Side-chain swaps in a minibinder against a Bacteroidales HEAT repeat protein

A lone tryptophan, set on a helix, marked the binding site on the target, a HEAT repeat domain-containing protein from Bacteroidales. The site also offered a tyrosine, several aliphatic side chains and charges of both signs. All structures and outcomes described here were predicted by a model, and none was checked by experiment.

Target sequence: MTTLIDYDKLNSANPQEKYGCAKVLIRIAQENPLLLYPDFPLWSEMLEHANNILKWTAIDLIGYLSAIDTENKINDLFPVLRTLLHGGQLITCNHAIFTFGLIGKNKPEYTRQVIDELLAIQNDTFDTDECKAIATGKVLDVFKSYGPNLRDTPEVLAFVREATSSRRDSTKKKAESLLKKIVNNDPTSR

Starting minibinder of 87 residues: SEEEEEAERRLAKRYARLMIELARRAKGASGEEREALKKELRKLIHKLYAPFIDSGIDIPEILVKAMIEALAEAKDDGSPDLDFVFQ

Predicted complex (target, then binder):
């Protein structure tokens, strides 16, 4: 077991080999992302893959690689990542939200840009209102993970307040919970 | 948990049935008709996905399991175009 990565399996006609490889890559990115970083051009190319499973895999890989992106290769990917985020394809969008969230957490120089991109989901067209509510809930998860710094961002507060009117119960509950945390941690409310 | 695994199996079977149905309807369809069917499939998948999105279920894995099951069933049926589902 001297090689951990056989990228040729991503081209296999056998679905278990192809998608098994994709699952292994995600595990490596989570546990030892430095093993994948030398092949960053391959992962960036996969962001435009015609196969959605592999495309979503690539989106997640970029997110995990953001933890160790010392050469700042992610800077060149924002145009394609924005396209994936705002394209109205719910599952692709949810993966993009996840990866933008990791980028903003792991690379503080991008946190404000990430927040702005996630807020812009409000302007996107999805297949259904339920899809948009689901994506909104995923954005709320990212904002929750960023913690109390959000109280200094009026646009985030407005987004959270609007989401408390969501017709999707789980999204409404996430918004109410987050709003309560933001208000309760406001220094001016002491 | 055992309850989450059973929910995932049920979800994969529901997706497999959707994939087979849409692949059969897409057979012989034009490019524009196929894009409309892809959009319909996305909406149906999203409706089934919505109750489980907050439970930590790995949706890409369930879709792969569903595709593998659908390919096995369609192989006996002679329906060749299940790859369309992920395009």
């Amino acid at each position: 077991m001297t090689t951990l990565i056989d990228y040729d399996k991503l081209n296999s006609a056998n679905p278990q080999e192809k998608y098994g490889c994709a699952k292994v890559l995600i595990r490596i990115a989570q546990e030892n992302p430095l093993l994948l970083y030398p092949d960053f051009p391959l992962w960036s190319e996969m962001l435009e893959h015609a196969n959605n499973i592999l495309k979503w895999t690539a989106i997640d890989l970029i997110g995990y690689l953001s933890a160790i992106d010392t050469e700042n290769k992610i800077n060149d990917l924002f145009p394609v990542l924005r396209t994936l985020l705002h394209g109205g394809q719910l599952i692709t969008c949810n993966h993009a939200i996840f990866t933008f969230g990791l980028i903003g957490k792991n690379k503080p120089e991008y946190t404000r840009q990430v927040i702005d991109e996630l807020l812009a989901i409000q302007n996107d067209t999805f297949d259904t209102d339920e899809c948009k509510a689901i994506a909104t809930g995923k954005v709320l998860d990212v904002f929750k993970s960023y913690g109390p710094n959000l109280r200094d961002t009026p646009e985030v507060l407005a987004f959270v307040r609007e989401a408390t009117s969501s017709r999707r119960d789980s999204t409404k509950k996430k918004a109410e919970s987050l709003l309560k945390k933001i208000v309760n941690n406001d220094p001016t409310s002491r | 948990s055992e309850e989450e695994e059973e929910a995932e199996r049920r979800l994969a079977k529901r997706y497999a049935r959707l994939m087979i149905e849409l692949a059969r309807r897409a057979k012989g369809a034009s490019g524009e008709e196929r894009e409309a069917l892809k959009k319909e499939l996305r909406k149906l998948i999203h409706k089934l996905y919505a109750p489980f999105i907050d439970s930590g279920i790995d949706i890409p894995e369930i879709l792969v399991k569903a595709m593998i099951e659908a390919l096995a069933e369609a192989k006996d049926d002679g329906s060749p175009d299940l790859d369309f589902v992920f395009q």

In the starting complex, the binder's second helix lay against target Leu90, Ile91 and Ile134, and the following loop met target Arg168 and Lys174. The third and fourth helices covered a surface that included target Pro15, Tyr19 and Trp56. Each mutant was made from and compared with the baseline, the best design up to that point. Swaps always refer to binder residues.

The mutant Asp54Tyr + Pro60Glu came out far behind in the prediction. Binder Asp54, in the loop, had formed salt bridges with target Arg168 and Lys174 and a hydrogen bond with Ser170, while binder Pro60 had rested on target Trp56. The mutant could not be placed reliably. Losing the aspartate's charge or putting a new one beside the tryptophan could each have been responsible.

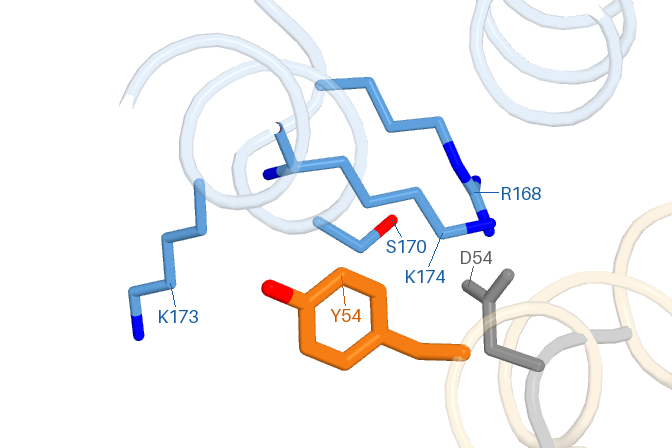
Asp54Tyr, with the old side chain in gray, the new one in orange, and target Arg168, Ser170, Lys173 and Lys174 in blue. In every panel, a dashed line is a polar contact in that particular model; the description keeps to bonds found in a majority of the models.

Ala50Tyr + Asp54Tyr was a much poorer predicted binder. Binder Ala50, on the second helix, had hydrogen-bonded to target Arg168 through its backbone. No dependable complex emerged, perhaps because two bulky, neutral rings suited this basic patch less than a methyl group and a carboxylate.

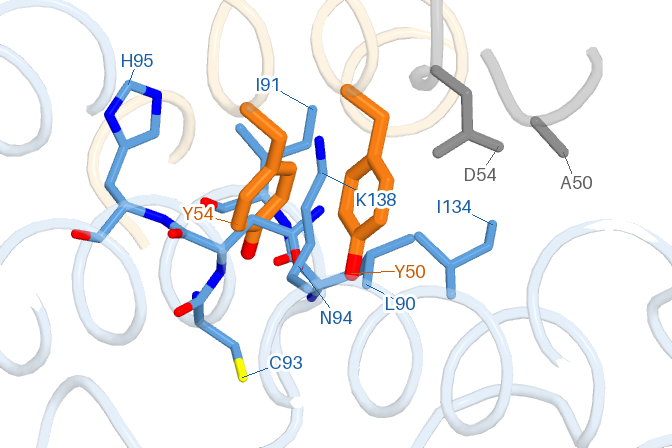
Ala50Tyr + Asp54Tyr with target residues including Leu90, Ile91, Asn94, Ile134 and Lys138.

Met67Val was far less likely to bind, by the model. This third-helix methionine had no consistent contact with the target, so contacts did not explain why the mutant's placement became uncertain. A shorter, beta-branched residue may have disturbed the helix or the binder's own packing.

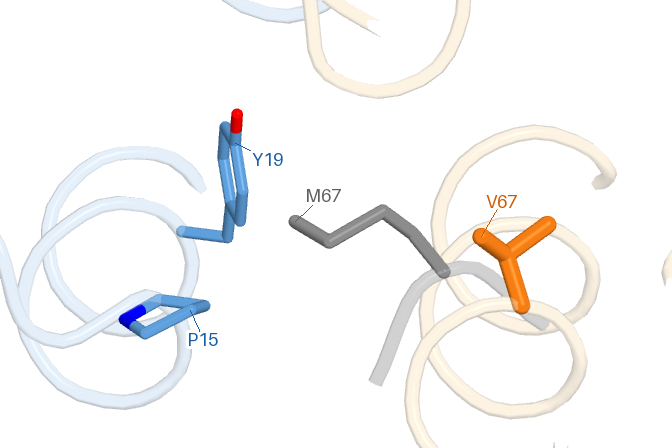
Met67Val with target Pro15 and Tyr19.

Ile45Leu + His46Asn came out far ahead in the prediction and became the baseline. On the second helix, binder position 45 only grazed target Ile91 with either side chain. Binder His46 had lain against target Leu90, Ile91 and Cys131; the asparagine gave up Ile91 but added a hydrogen bond to target Asp127. Elsewhere, binder Glu61 gained packing with target Lys23, and binder Ile53 lost it with target Lys138. A compact amide may have suited this partly polar spot, although neither swap was tested alone.

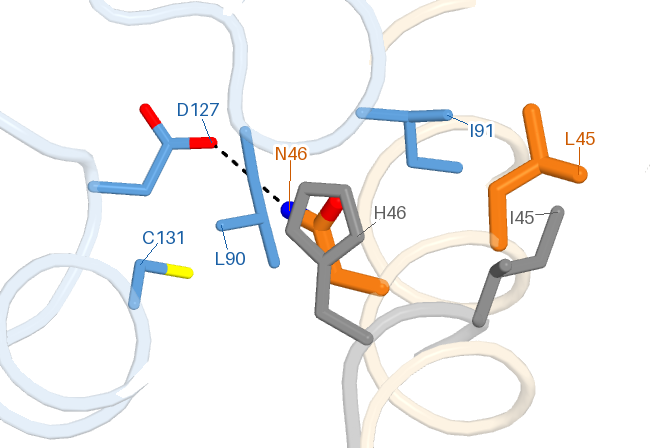
Ile45Leu + His46Asn with target Leu90, Ile91, Asp127 and Cys131.

Phe86Leu was expected to hurt. Like the phenylalanine, this fourth-helix leucine touched target Tyr19 and Ile53 and made backbone hydrogen bonds to target Asn52. Binder Asp83 even gained a hydrogen bond to target Tyr19. The contacts therefore gave no clear cause, though the broader ring may have filled the space better.

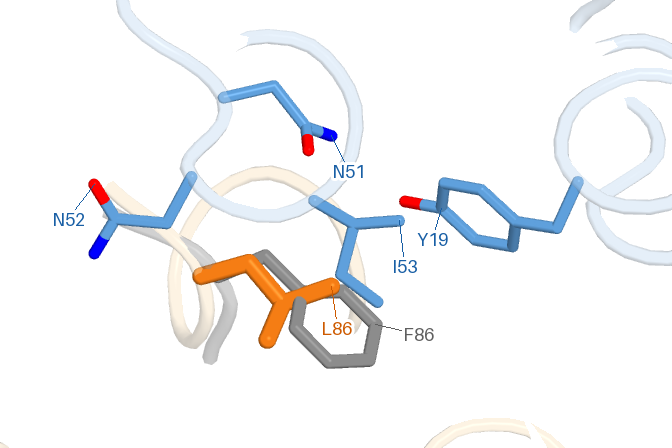
Phe86Leu with target Tyr19, Asn51, Asn52 and Ile53.

Glu61Asp left the prediction about level and was not kept. The shorter acid, on the third helix, preserved both the packing and the salt bridge with target Lys23. Around target Tyr19, binder Leu82 and Asp83 gained contacts as Phe86 lost its own, and binder Gln87 lost a backbone hydrogen bond to target Asn52.

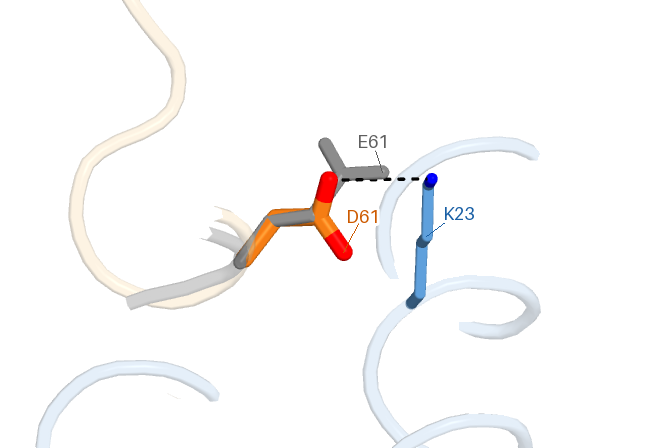
Glu61Asp with target Lys23.

Val64Ser + Ile68Leu made a poorer predicted binder. On the third helix, the valine had touched target Tyr19 and Ile53, whereas the serine reached only Tyr19. The leucine kept the isoleucine's contacts with target Pro15 and Gln16, and farther away binder Arg42 lost a hydrogen bond to target Gln89. A small polar group on a hydrophobic surface was a plausible cause, but it was not isolated.

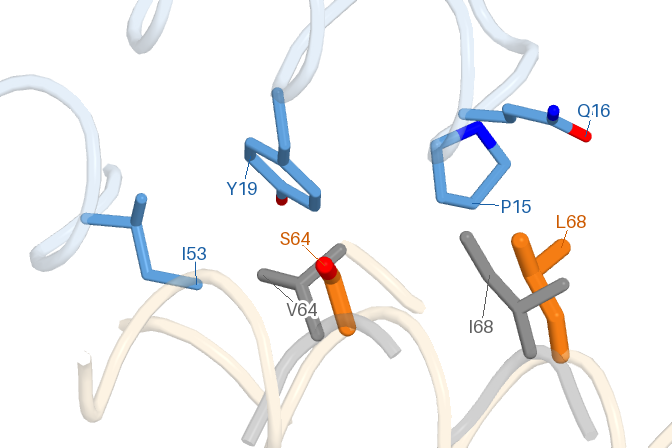
Val64Ser + Ile68Leu with target Pro15, Gln16, Tyr19 and Ile53.

Glu35Arg was expected neither to help nor to hurt, and the baseline stood. Neither side chain at this second-helix position engaged the target steadily, which probably explained why charge reversal was tolerated. The hydrogen bond from binder Arg42 to target Gln89 vanished here too, suggesting that it mattered little.

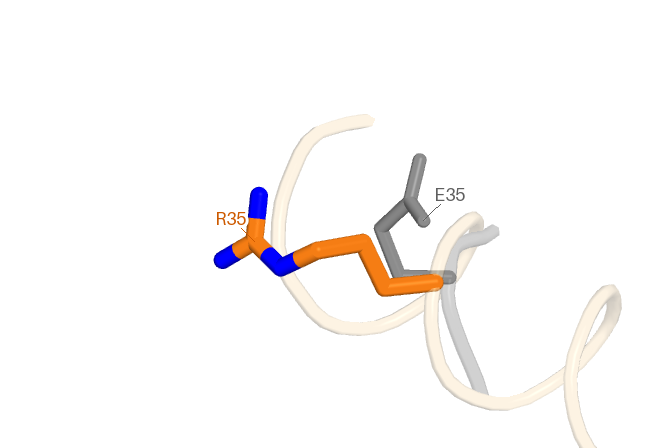
Glu35Arg, with no target residue near enough to draw.

Leu48Ala + Leu82Ile was more likely to bind, by the model, and both swaps were carried forward. Binder position 48, on the second helix, had no lasting target contact before or after. On the fourth helix, Ile82 settled against target Pro15, which the leucine had not engaged. Binder Leu45, Pro60 and Ser79 gained packing with target Ile91, Ile53 and Pro15, respectively. In exchange, binder Tyr49 lost target Leu90 and Asn94, and binder Val64 lost target Ile53. The gain may thus have reflected a broad resettling of the interface.

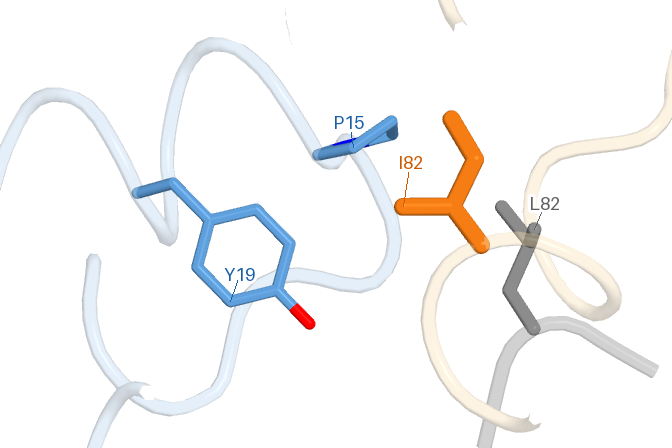
Leu82Ile with target Pro15 and Tyr19.

With Gln87Glu the prediction was essentially unchanged, so the glutamine stayed. The binder's terminal residue merely brushed target Ala50 and Asn52 in either form, and the added charge apparently found no partner.

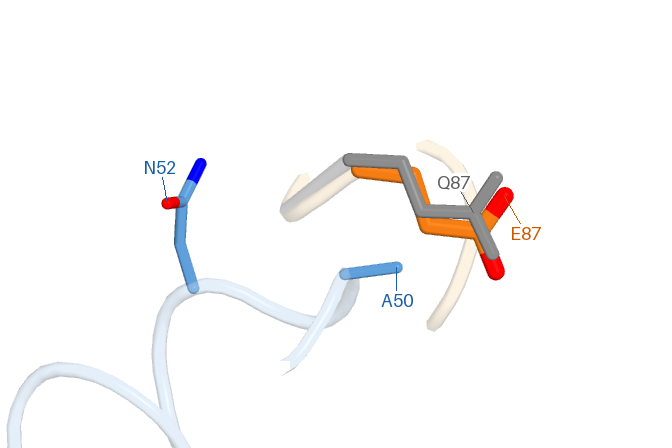
Gln87Glu with target Ala50 and Asn52.

Arg42Leu + Asp54Lys fell far behind in the prediction. Binder Arg42, on the second helix, had lain along target Gln89 and paired with target Asp127, a salt bridge that leucine could not make. Although binder Asp54 had sat near the like charge of target Asp141, a lysine there would face target Arg168 and Lys174. Either change in charge might explain why no convincing complex formed.

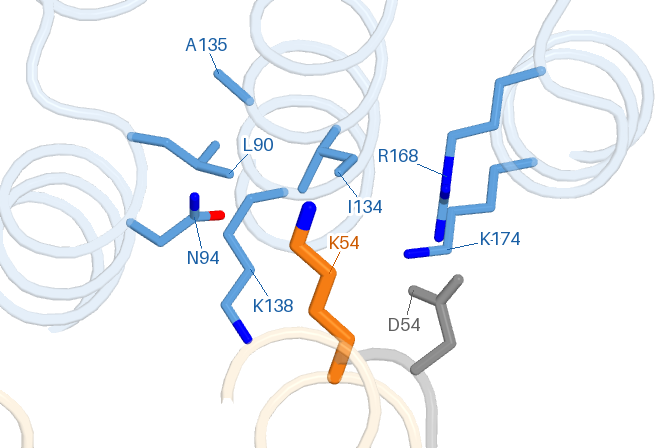
Asp54Lys with target residues including Ile134, Lys138, Arg168 and Lys174.

Asn46Lys + Asp54Glu was expected to hurt greatly. Binder Asn46 had fitted against target Leu90 and Cys131, and the mutant had no well-defined position on the target. Because glutamate preserved the loop's charge, the trouble presumably lay in its extra length, in the long, charged lysine, or in both.

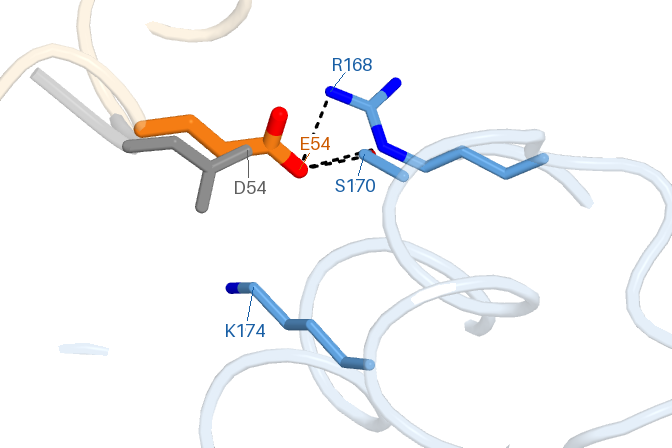
Asp54Glu with target Arg168, Ser170 and Lys174.

By the model, Arg42Thr + Asp83Phe was much less likely to bind. The swaps removed the arginine that paired with target Asp127, along with a fourth-helix aspartate that had formed a salt bridge with target Lys18 and a hydrogen bond with Tyr19. Docking became uncertain, possibly because polar anchors were lost on two helices at once.

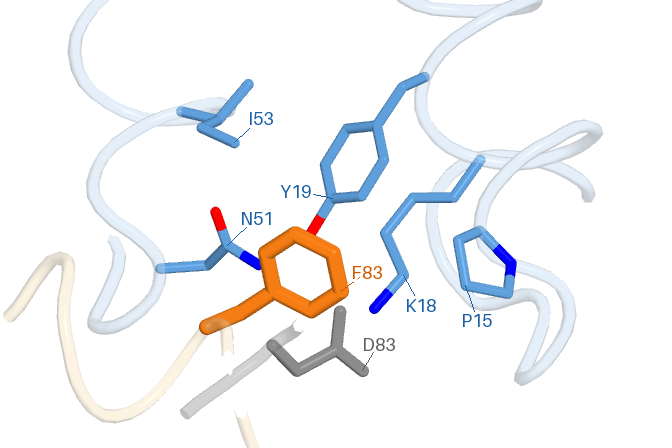
Asp83Phe with target Pro15, Lys18, Tyr19, Asn51 and Ile53.

Ile53Phe + Phe86Tyr came out behind in the prediction. Binder Ile53, at the end of the second helix, had touched target Ile134, and the phenylalanine reached Leu90 and Ile91 as well. Binder Tyr86 kept the existing contacts with target Asn52, Ile53 and Trp56. However, binder Pro60 and Ser79 parted from target Ile53 and Pro15, respectively, so the added bulk may have cost some fit elsewhere.

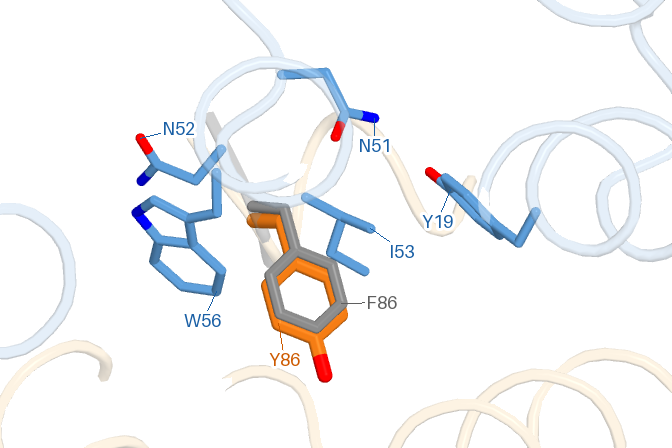
Phe86Tyr with target Tyr19, Asn51, Asn52, Ile53 and Trp56.

Ala50Thr gave a better predicted binder and became the baseline. The alanine's backbone hydrogen bond to target Arg168 gave way to glancing contacts with target Glu130, Ile134 and Arg168, while binder Asp54 gained a salt bridge with target Lys138. The benefit may have been indirect, with the threonine seating the nearby aspartate better among its basic partners.

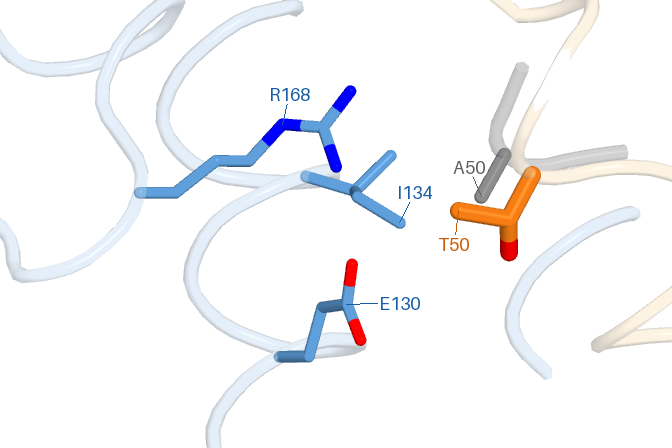
Ala50Thr with target Glu130, Ile134 and Arg168.

Glu61Asp, repeated on this baseline, was expected to hurt severely. The glutamate had still been packed and paired with target Lys23, and the mutant yielded no trustworthy complex. Contacts did not explain why the same swap had earlier been neutral; the intervening swaps may have left less tolerance for a shorter reach.

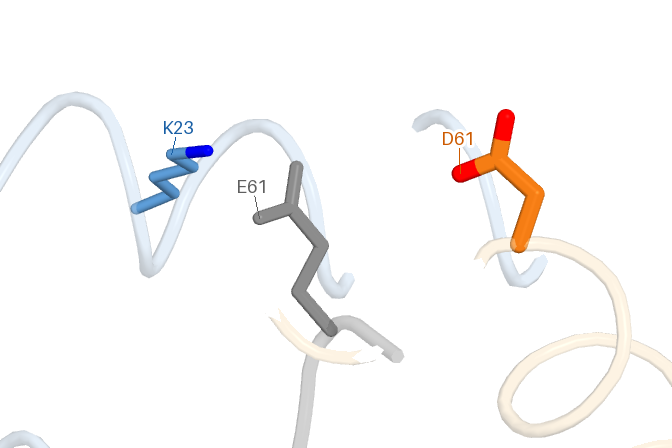
Glu61Asp beside target Lys23.

Glu61Gly was a poorer predicted binder than the baseline. Glycine lost steady contact with target Lys23, and the bridge from binder Asp54 to target Lys138 also disappeared. Yet the setback was smaller than with aspartate, so charge alone could not account for the preference at this position.

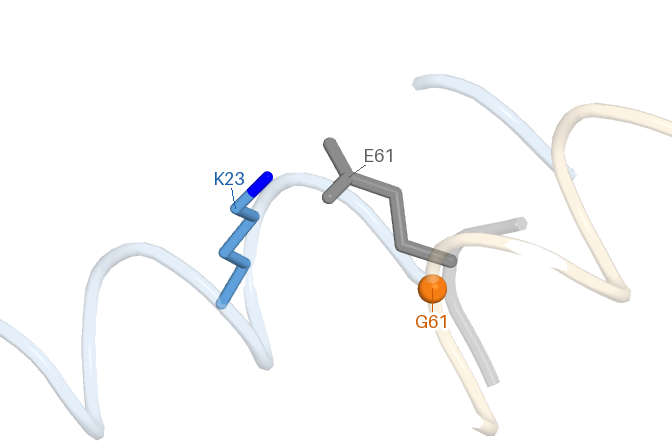
Glu61Gly with target Lys23.

The best design overall carried Ile45Leu + His46Asn + Leu48Ala + Ala50Thr + Leu82Ile. It came out far ahead of the start in the prediction, and its interface was modelled with confidence.

Final sequence: SEEEEEAERRLAKRYARLMIELARRAKGASGEEREALKKELRKLLNKAYTPFIDSGIDIPEILVKAMIEALAEAKDDGSPDIDFVFQ

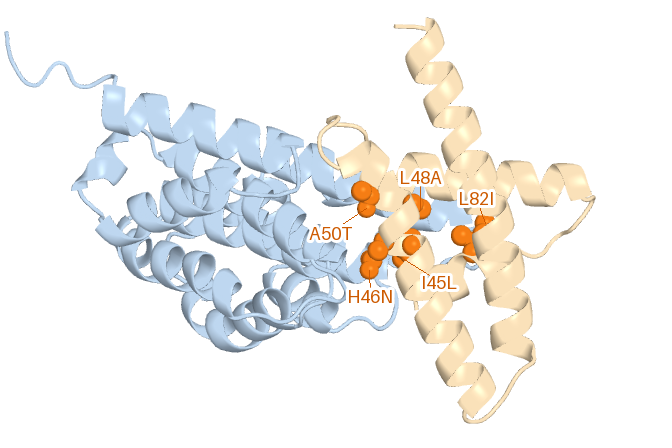
The whole final complex, with the target in pale blue, the binder in pale orange, and side chains that differ from the start as orange spheres.

Taken together, the predictions favored closely fitted hydrophobic packing, flanked by matched charges. On the binder's second helix, Leu45, Tyr49 and Ile53 covered target Ile91, Trp56 and Ile134, accompanied by a compact Asn46 against target Leu90 and a threonine at position 50. Binder Pro60, Val64, Ile68, Ile82 and Phe86 covered the surface formed by target Pro15, Gln16, Tyr19, Ile53 and Trp56, with phenylalanine preferred to leucine at 86. The charged anchors were binder Asp54 among target Lys138, Arg168 and Lys174, and binder Arg42, Glu61 and Asp83 opposite target Asp127, Lys23 and Lys18, respectively.

The predictions argued against replacing these anchors, although of them only Glu61 was tested alone. They also disfavored valine in place of binder Met67 and, on the weaker evidence of paired swaps, a small polar residue at binder position 64 and extra bulk at 53 and 86. Changing the charge at binder positions 35 and 87, which scarcely engaged the target, offered no predicted gain.